A patch of protein that mixes greasy side chains with positive charges poses an awkward problem: a binder must cover the hydrophobic parts while leaving the charged groups either water or a polar partner. This site, on an RNase H type-1 domain-containing protein from the Microgenomates group, is such a patch, with isoleucine and valine among lysines and arginines on a surface made mostly of helix and loop.

The target sequence: MKLSIFCDGGARGNPGPAATGFVVKDHTGHILHQHSEAIGTATNNVAEYRAVLSALQWLIPQLDARRYQLDAVNFFLDSALVVNQLNGRFKIKSAHLRDLIVQVKILESKVTAPITYTAIPRTQNSQADSLVNQALDSSFL

The starting binder, a nanobody: DVQLVESGGGLVQPGGSLRLSCAASESLADIDYMAWYRQGPGEQRELVAVISSEGRTKYADSVKGRFTISRDNAKNMVYLLMSNLRPEDTAVYYCNRWSPGPWGQGTQVTVSS

Co-folded model of the target and the binder:
């Protein structure tokens, strides 16, 4: 089975109130899971990394329970910067982002299936973007 | 793309020391993070230590105080100095630049009681 995981994170202000969202799809595009979460005050890039971390935190218990037998896990983000950093291509200058990518790589190492990270246009990440906005709108309360 | 070759593994008694080496086929100067991973018998691969191009390090809790990662950019080498070795440190050790693959052959470390 191959999973496609669409991640987005964003803030209203940079920094500002921030949230994460992710959508998990099978190879036919059927939604298997979706999640959103307000994360307090953060930058856009912190929110993008936190979205990937959140998706990995969801995925690992599913593999431990053997709910899925995976051939691949394909991550999609609309941030080319974050994608290139996750693929080891760009240096990370922020101390906070450096701590987050280490946490991502720790969780990533627990997934035995091949993982990819791919940058996509924002228009192709609309479902994850909607989850982020939903979480930000809800946190107004 | 970048080839990484691990060496320096072997059989060692508990409490002993080993230094693992990772030779890179290309310059490390443009590679931000270098890492050591290990995979024990029947276990998942785990991150052991990481070092940035500026020399910042982080370690798994299980190896803190016993393992030291270092890099020599002039020689295109990454090292893992392992001291006070324990049977649970028995694993194949892999060097990686935080890419999804390919993984090298690794180097076997066996700590026998």
């Amino acid at each position: 089975m191959k999973l496609s995981i669409f991640c987005d994170g964003g803030a209203r202000g940079n920094p500002g109130p921030a949230a994460t969202g992710f959508v998990v799809k099978d190879h036919t595009g059927h939604i298997l899971h979706q999640h959103s979460e307000a994360i307090g005050t953060a930058t856009n890039n912190v929110a993008e990394y936190r979205a990937v971390l959140s998706a990995l935190q969801w995925l690992i218990p599913q593999l431990d329970a053997r709910r899925y037998q995976l051939d691949a896990v394909n991550f999609f983000l609309d941030s080319a910067l974050v994608v290139n950093q996750l693929n080891g291509r760009f240096k990370i200058k922020s101390a906070h982002l450096r701590d987050l990518i280490v946490q991502v790589k720790i969780l990533e190492s627990k997934v035995t299936a091949p993982i990819t990270y791919t940058a996509i246009p924002r228009t192709q990440n609309s479902q994850a973007d909607s989850l982020v906005n939903q979480a930000l709108d809800s946190s107004f309360l | 793309d970048v080839q990484l070759v691990e060496s320096g593994g072997g059989l060692v008694q508990p409490g002993g020391s080993l230094r693992l080496s990772c030779a890179a086929s290309e310059s490390l100067a443009d590679i931000d993070y270098m890492a050591w991973y290990r995979q024990g018998p029947g276990e998942q691969r785990e991150l052991v230590a990481v070092i940035s191009s500026e020399g910042r390090t982080k370690y798994a809790d299980s190896v803190k105080g016993r393992f030291t990662i270092s890099r020599d950019n002039a020689k295109n080498m990454v090292y893992l100095l392992m001291s006070n070795l324990r049977p649970e440190d028995t694993a194949v050790y892999y060097c990686n630049r935080w890419s999804p693959g390919p993984w090298g052959q690794g180097t076997q470390v066996t700590v026998s009681s």

Every structure and every verdict on binding here comes from computation, and none from measurement. Residues are numbered sequentially along each chain, without an antibody numbering scheme. Each variant is made from, and compared with, the best design so far, called the parent.

Binder Tyr33, in CDR1, only brushes target Ile92 and Arg98. Does Tyr33Trp render the binder less effective?

Result: Yes, it is predicted to be far less effective. No reliable bound arrangement emerges, so crowding by the larger ring is only a guess.

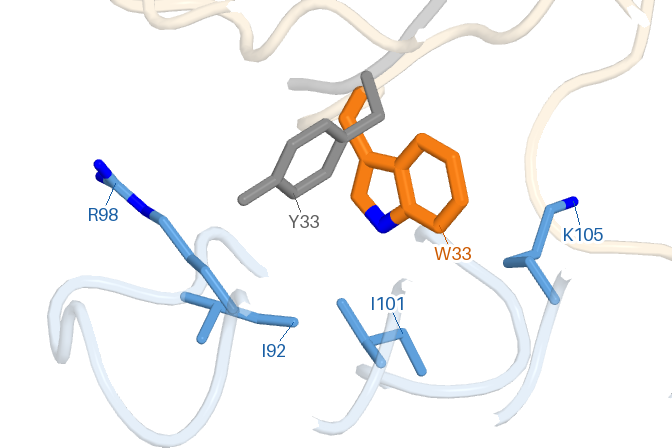
Tyr33Trp beside target Ile92, Arg98, Ile101 and Lys105, with the old side chain gray, the new one orange and target residues blue. Dashes in these pictures mark polar contacts in a single prediction; the text follows the consensus of the predictions, so the two can differ.

Binder Asp32, also in CDR1, rests against target Lys91 and hydrogen-bonds to the backbone of target Ile92. How does Asp32Gly change binding?

Result: It erodes predicted binding severely, and the binder cannot be placed with confidence. Glycine has no side chain to supply either contact, and may also loosen the loop.

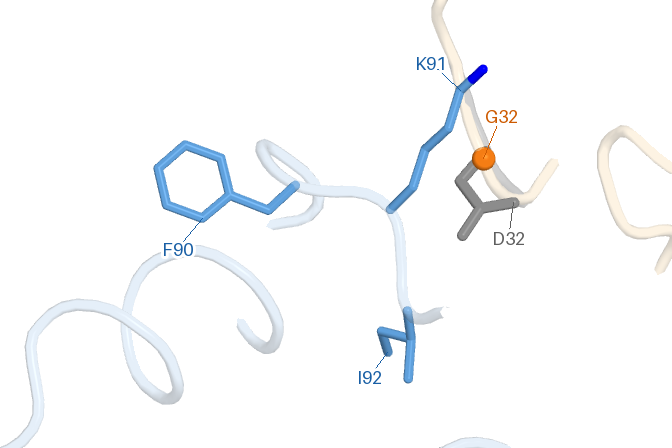
Asp32Gly beside target Phe90, Lys91 and Ile92.

Would Asp32Tyr, which puts an aromatic ring at that same contact with target Lys91 and Ile92, hurt the binder's grip?

Result: Yes, it is expected to weaken binding. The placement is again uncertain, but tyrosine probably cannot reproduce aspartate's short reach to the target backbone.

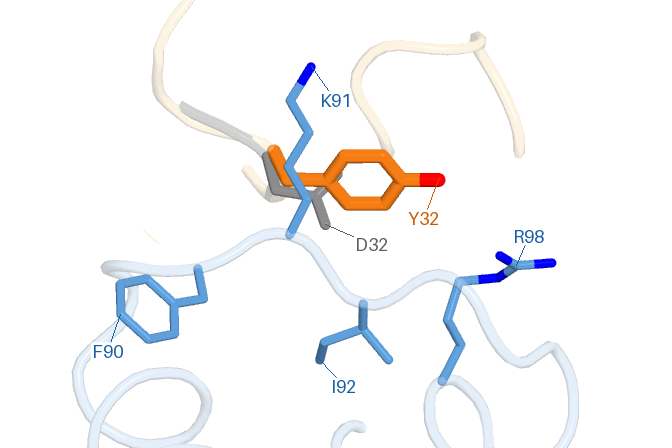
Asp32Tyr laid onto the parent's pose, with target Phe90, Lys91, Ile92 and Arg98.

Binder Arg56, in CDR2, lies against target Arg98. If the Arg56Ser variant were made, would it lose grip?

Result: No, its predicted grip tightens, and it becomes the parent. Ser56 makes no lasting contact, but target Arg98 gains a salt bridge to binder Asp32 and a hydrogen bond to binder Tyr33. Removing a neighbouring positive charge likely relieves repulsion and frees the target's arginine for these partners.

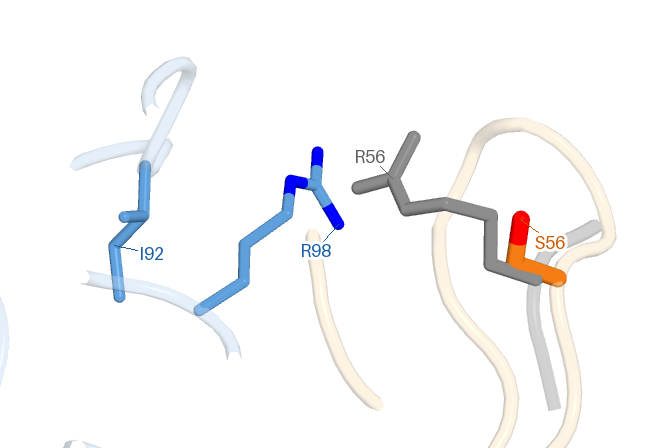
Arg56Ser beside target Ile92 and Arg98.

Binder Ser99, in CDR3, grazes target Leu86, Asn87, Lys105 and Glu108. Does Ser99Pro make the binder less effective?

Result: Yes, much less effective in the prediction, with no trustworthy bound structure. Proline restricts the backbone and removes its amide hydrogen, which may distort CDR3.

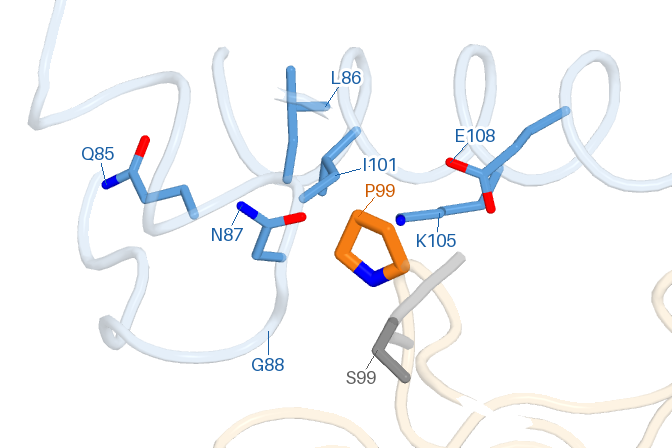
Ser99Pro laid onto the parent's pose, with target residues including Leu86, Asn87, Lys105 and Glu108.

Binder Arg97, in CDR3, hydrogen-bonds to the backbone of target Gly88. What does Arg97His do to binding?

Result: It leaves predicted binding about as it is, and the parent keeps arginine. Histidine only skims target Asn87 and Gly88, suggesting that the lost hydrogen bond contributes little.

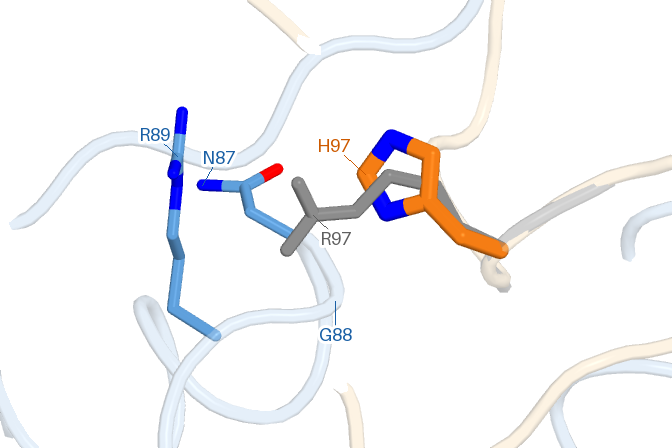
Arg97His beside target Asn87, Gly88 and Arg89.

Binder Asp32 now pairs with target Arg98 as well as contacting Lys91 and Ile92. Would Asp32Phe hurt the grip?

Result: Yes, modelled binding weakens. Phenylalanine still leans on target Lys91, but the salt bridge and backbone hydrogen bond go, as does binder Tyr33's hydrogen bond to target Arg98. New contacts, including a salt bridge from binder Glu54 to target Lys91, apparently fall short of replacing the carboxylate.

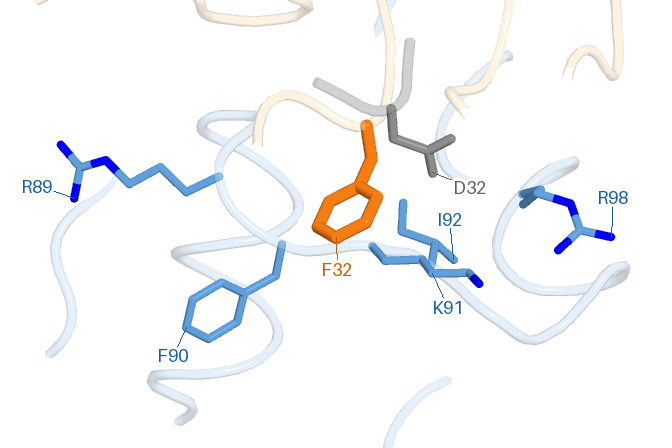
Asp32Phe beside target Arg89, Phe90, Lys91, Ile92 and Arg98.

Binder Ser99 still sits lightly against target Leu86, Asn87, Lys105 and Glu108. If Ser99Asp were made, would the binder lose grip?

Result: No, its computed grip tightens, and the edit joins Arg56Ser in the parent. The aspartate merely brushes target Asn87. Binder Tyr33 gains contact with target Val102, binder Pro100 trades target Ile115 and Tyr117 for Asn87, and binder Trp98 loses a backbone hydrogen bond to target Lys105. These mixed changes do not clearly explain the gain.

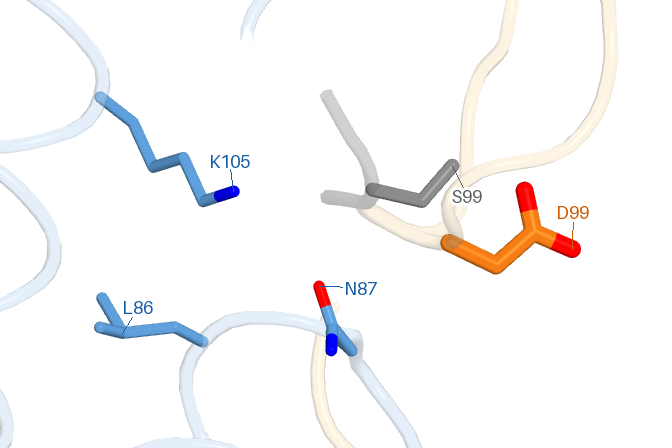
Ser99Asp beside target Leu86, Asn87 and Lys105.

In this parent, binder Glu54 of CDR2 forms a salt bridge with target Arg98. Does Glu54Gln render the binder less effective?

Result: Yes, it is predicted to be far less effective. Glutamine hardly contacts the arginine, and binder Tyr33 loses target Val102. Because the two side chains are nearly the same size, the missing negative charge is the likely cause.

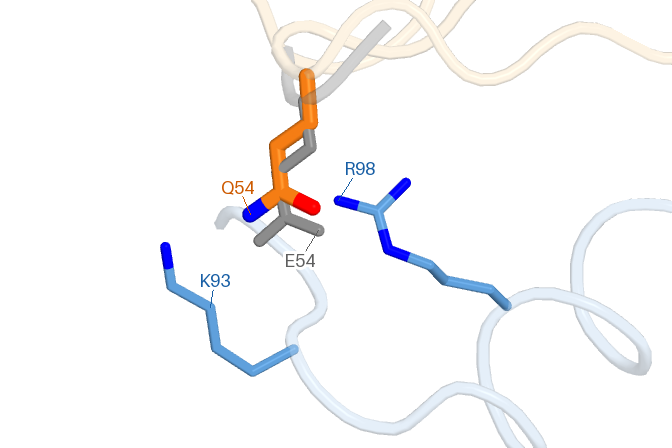
Glu54Gln beside target Lys93 and Arg98.

Binder Ser52, in CDR2, hydrogen-bonds to target Arg98. How does Ser52Tyr change binding?

Result: It erodes predicted binding. The ring lies against the arginine without that hydrogen bond. Despite some new contacts elsewhere, binder Tyr33 loses its packing with target Arg98 and Val102, and binder Ala29 its backbone hydrogen bond to target Lys91. The added bulk probably unsettles the arginine's surroundings.

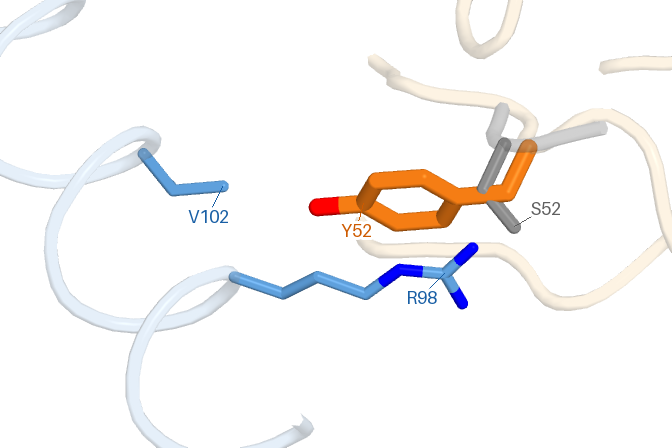
Ser52Tyr beside target Arg98 and Val102.

Would Ser52Thr, which adds a methyl group beside the hydroxyl that bonds to target Arg98, hurt the grip?

Result: Yes, computed binding weakens greatly. Threonine touches the arginine but makes no hydrogen bond, and binder Ala29 and Asp32 lose theirs to target Lys91 and Ile92. Together with the tyrosine variant, this suggests that a hydroxyl helps here only if it has room to point correctly.

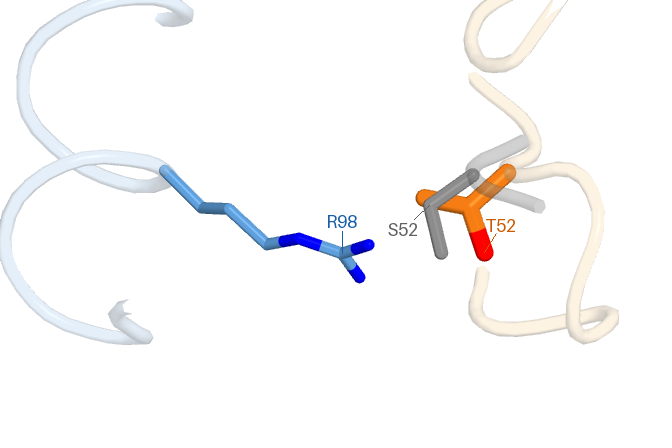
Ser52Thr beside target Arg98.

Binder Ser53, in CDR2, makes only glancing contact with target Lys91 and Arg98. If Ser53Gly were made, would the binder lose grip?

Result: Yes, its predicted grip loosens. Glycine has no persistent target contact, and binder Tyr33 loses target Val102. Serine may help hold the loop's shape, though the contacts cannot establish this.

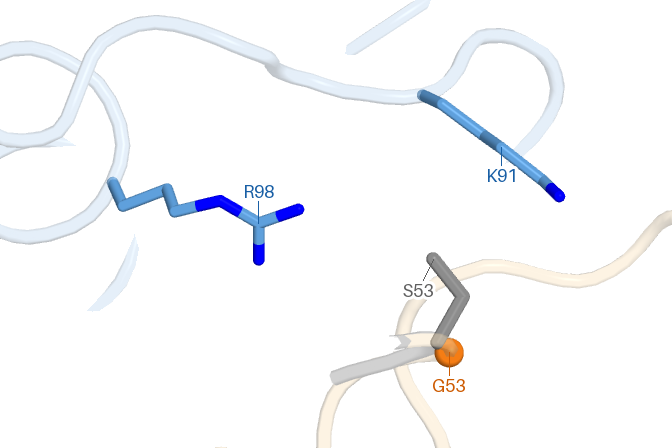
Ser53Gly beside target Lys91 and Arg98.

Binder Trp98, in CDR3, covers Ile101, Val102 and Lys105 on a target helix, while its backbone hydrogen-bonds to that of target Gly88. Does Trp98Phe make the binder less effective?

Result: No, it is predicted to be more effective, and this variant becomes the parent. Phenylalanine keeps these contacts except Val102, and its backbone regains the hydrogen bond to target Lys105. Binder Pro100 returns from target Asn87 to Ile115 and Tyr117, while binder Lys58 leaves target Val102. The smaller ring may let CDR3 seat more comfortably.

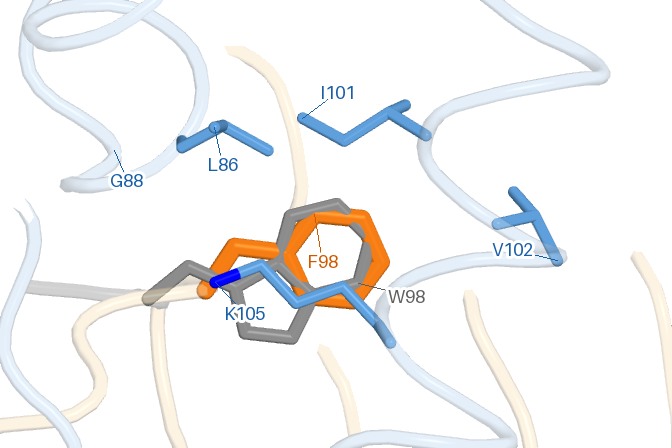
Trp98Phe beside target Leu86, Gly88, Ile101, Val102 and Lys105.

Binder Lys58, in CDR2, forms a salt bridge with the target's Asp99. What does Lys58Tyr do to binding?

Result: Modelled binding stays about the same, so the parent keeps lysine. Tyrosine settles against target Val102 and Ile106, and this hydrophobic contact plausibly offsets the lost charge pair.

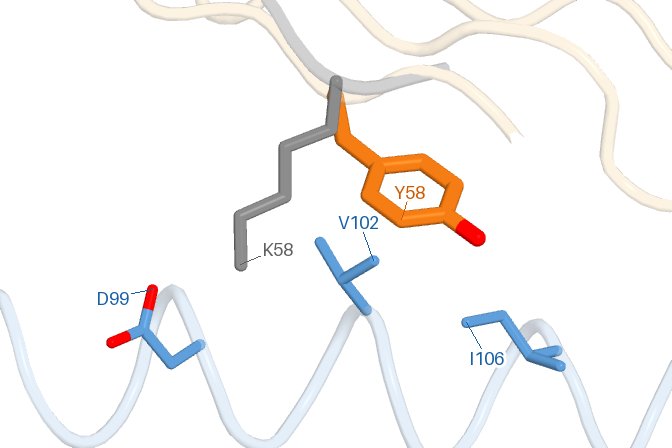
Lys58Tyr beside target Asp99, Val102 and Ile106.

Binder Phe98 rests on target Ile101 and Lys105, with backbone hydrogen bonds to Gly88 and Lys105. Would Phe98Tyr hurt the grip?

Result: Yes, predicted binding falls sharply, and no dependable bound arrangement is found. The added hydroxyl may clash or be buried without a partner, at a spot that tryptophan's differently shaped ring avoids.

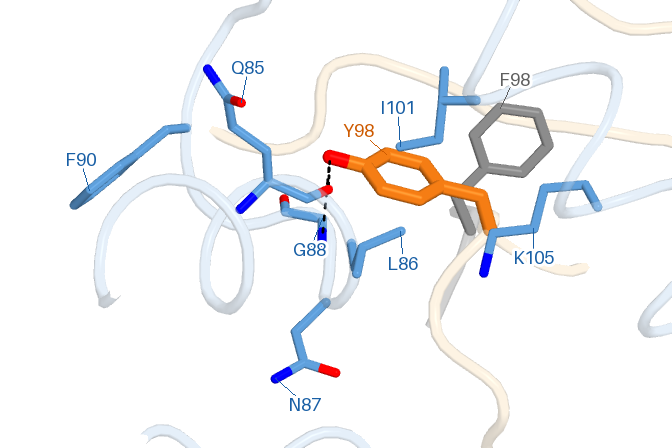
Phe98Tyr among target residues including Leu86, Gly88, Phe90, Ile101 and Lys105.

Binder Asp99 has only faint contact with target Asn87. If Asp99Asn were made, would the binder lose grip?

Result: No, its expected grip stays about the same, and the parent keeps aspartate. Asparagine grazes target Leu86, Asn87, Lys105 and Glu108, while binder Lys58 regains target Val102 and binder Arg97 hydrogen-bonds to the backbone of target Asn87. A negative charge therefore seems unnecessary here.

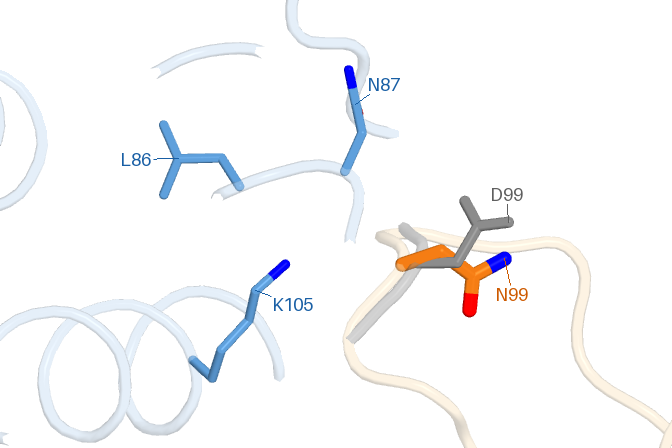
Asp99Asn beside target Leu86, Asn87 and Lys105.

The best design overall is Arg56Ser/Trp98Phe/Ser99Asp. It is predicted to bind far better than the starting nanobody, and its interface is modelled with confidence.

Its sequence: DVQLVESGGGLVQPGGSLRLSCAASESLADIDYMAWYRQGPGEQRELVAVISSEGSTKYADSVKGRFTISRDNAKNMVYLLMSNLRPEDTAVYYCNRFDPGPWGQGTQVTVSS

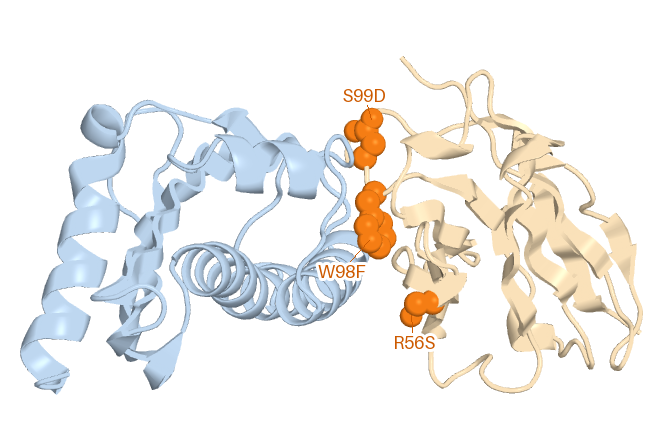
The whole final complex, with the target pale blue, the binder pale orange and the side chains of Arg56Ser/Trp98Phe/Ser99Asp as orange spheres.

The predictions favor a binder that surrounds target Arg98 with acidic and hydrogen-bonding partners. On the binder, that means aspartate at 32, which also holds the target loop at Lys91 and Ile92, tyrosine at 33 and serine at 52. Glutamate is strongly preferred to glutamine at 54, although its salt bridge is not among the final design's modelled contacts. Serine does better than glycine at 53, and better than arginine at 56, where a positive charge faces the target's own.

Against target Ile101 and Lys105, they favor phenylalanine at binder position 98, followed by aspartate or asparagine at 99. Binder Pro100 reaches target Ile115 and Tyr117, and framework residues Tyr37, Gln44, Arg45 and Leu47 line the target helix from Lys105 to Lys110, though no variant tests them. Binder positions 58 and 97 are more forgiving, accepting tyrosine and histidine respectively.

The choices to avoid in the binder, by these predictions, are removing the acid at 32 or 54, enlarging 33 or 52, placing glycine at 53 or proline at 99, and adding a hydroxyl to the ring at 98.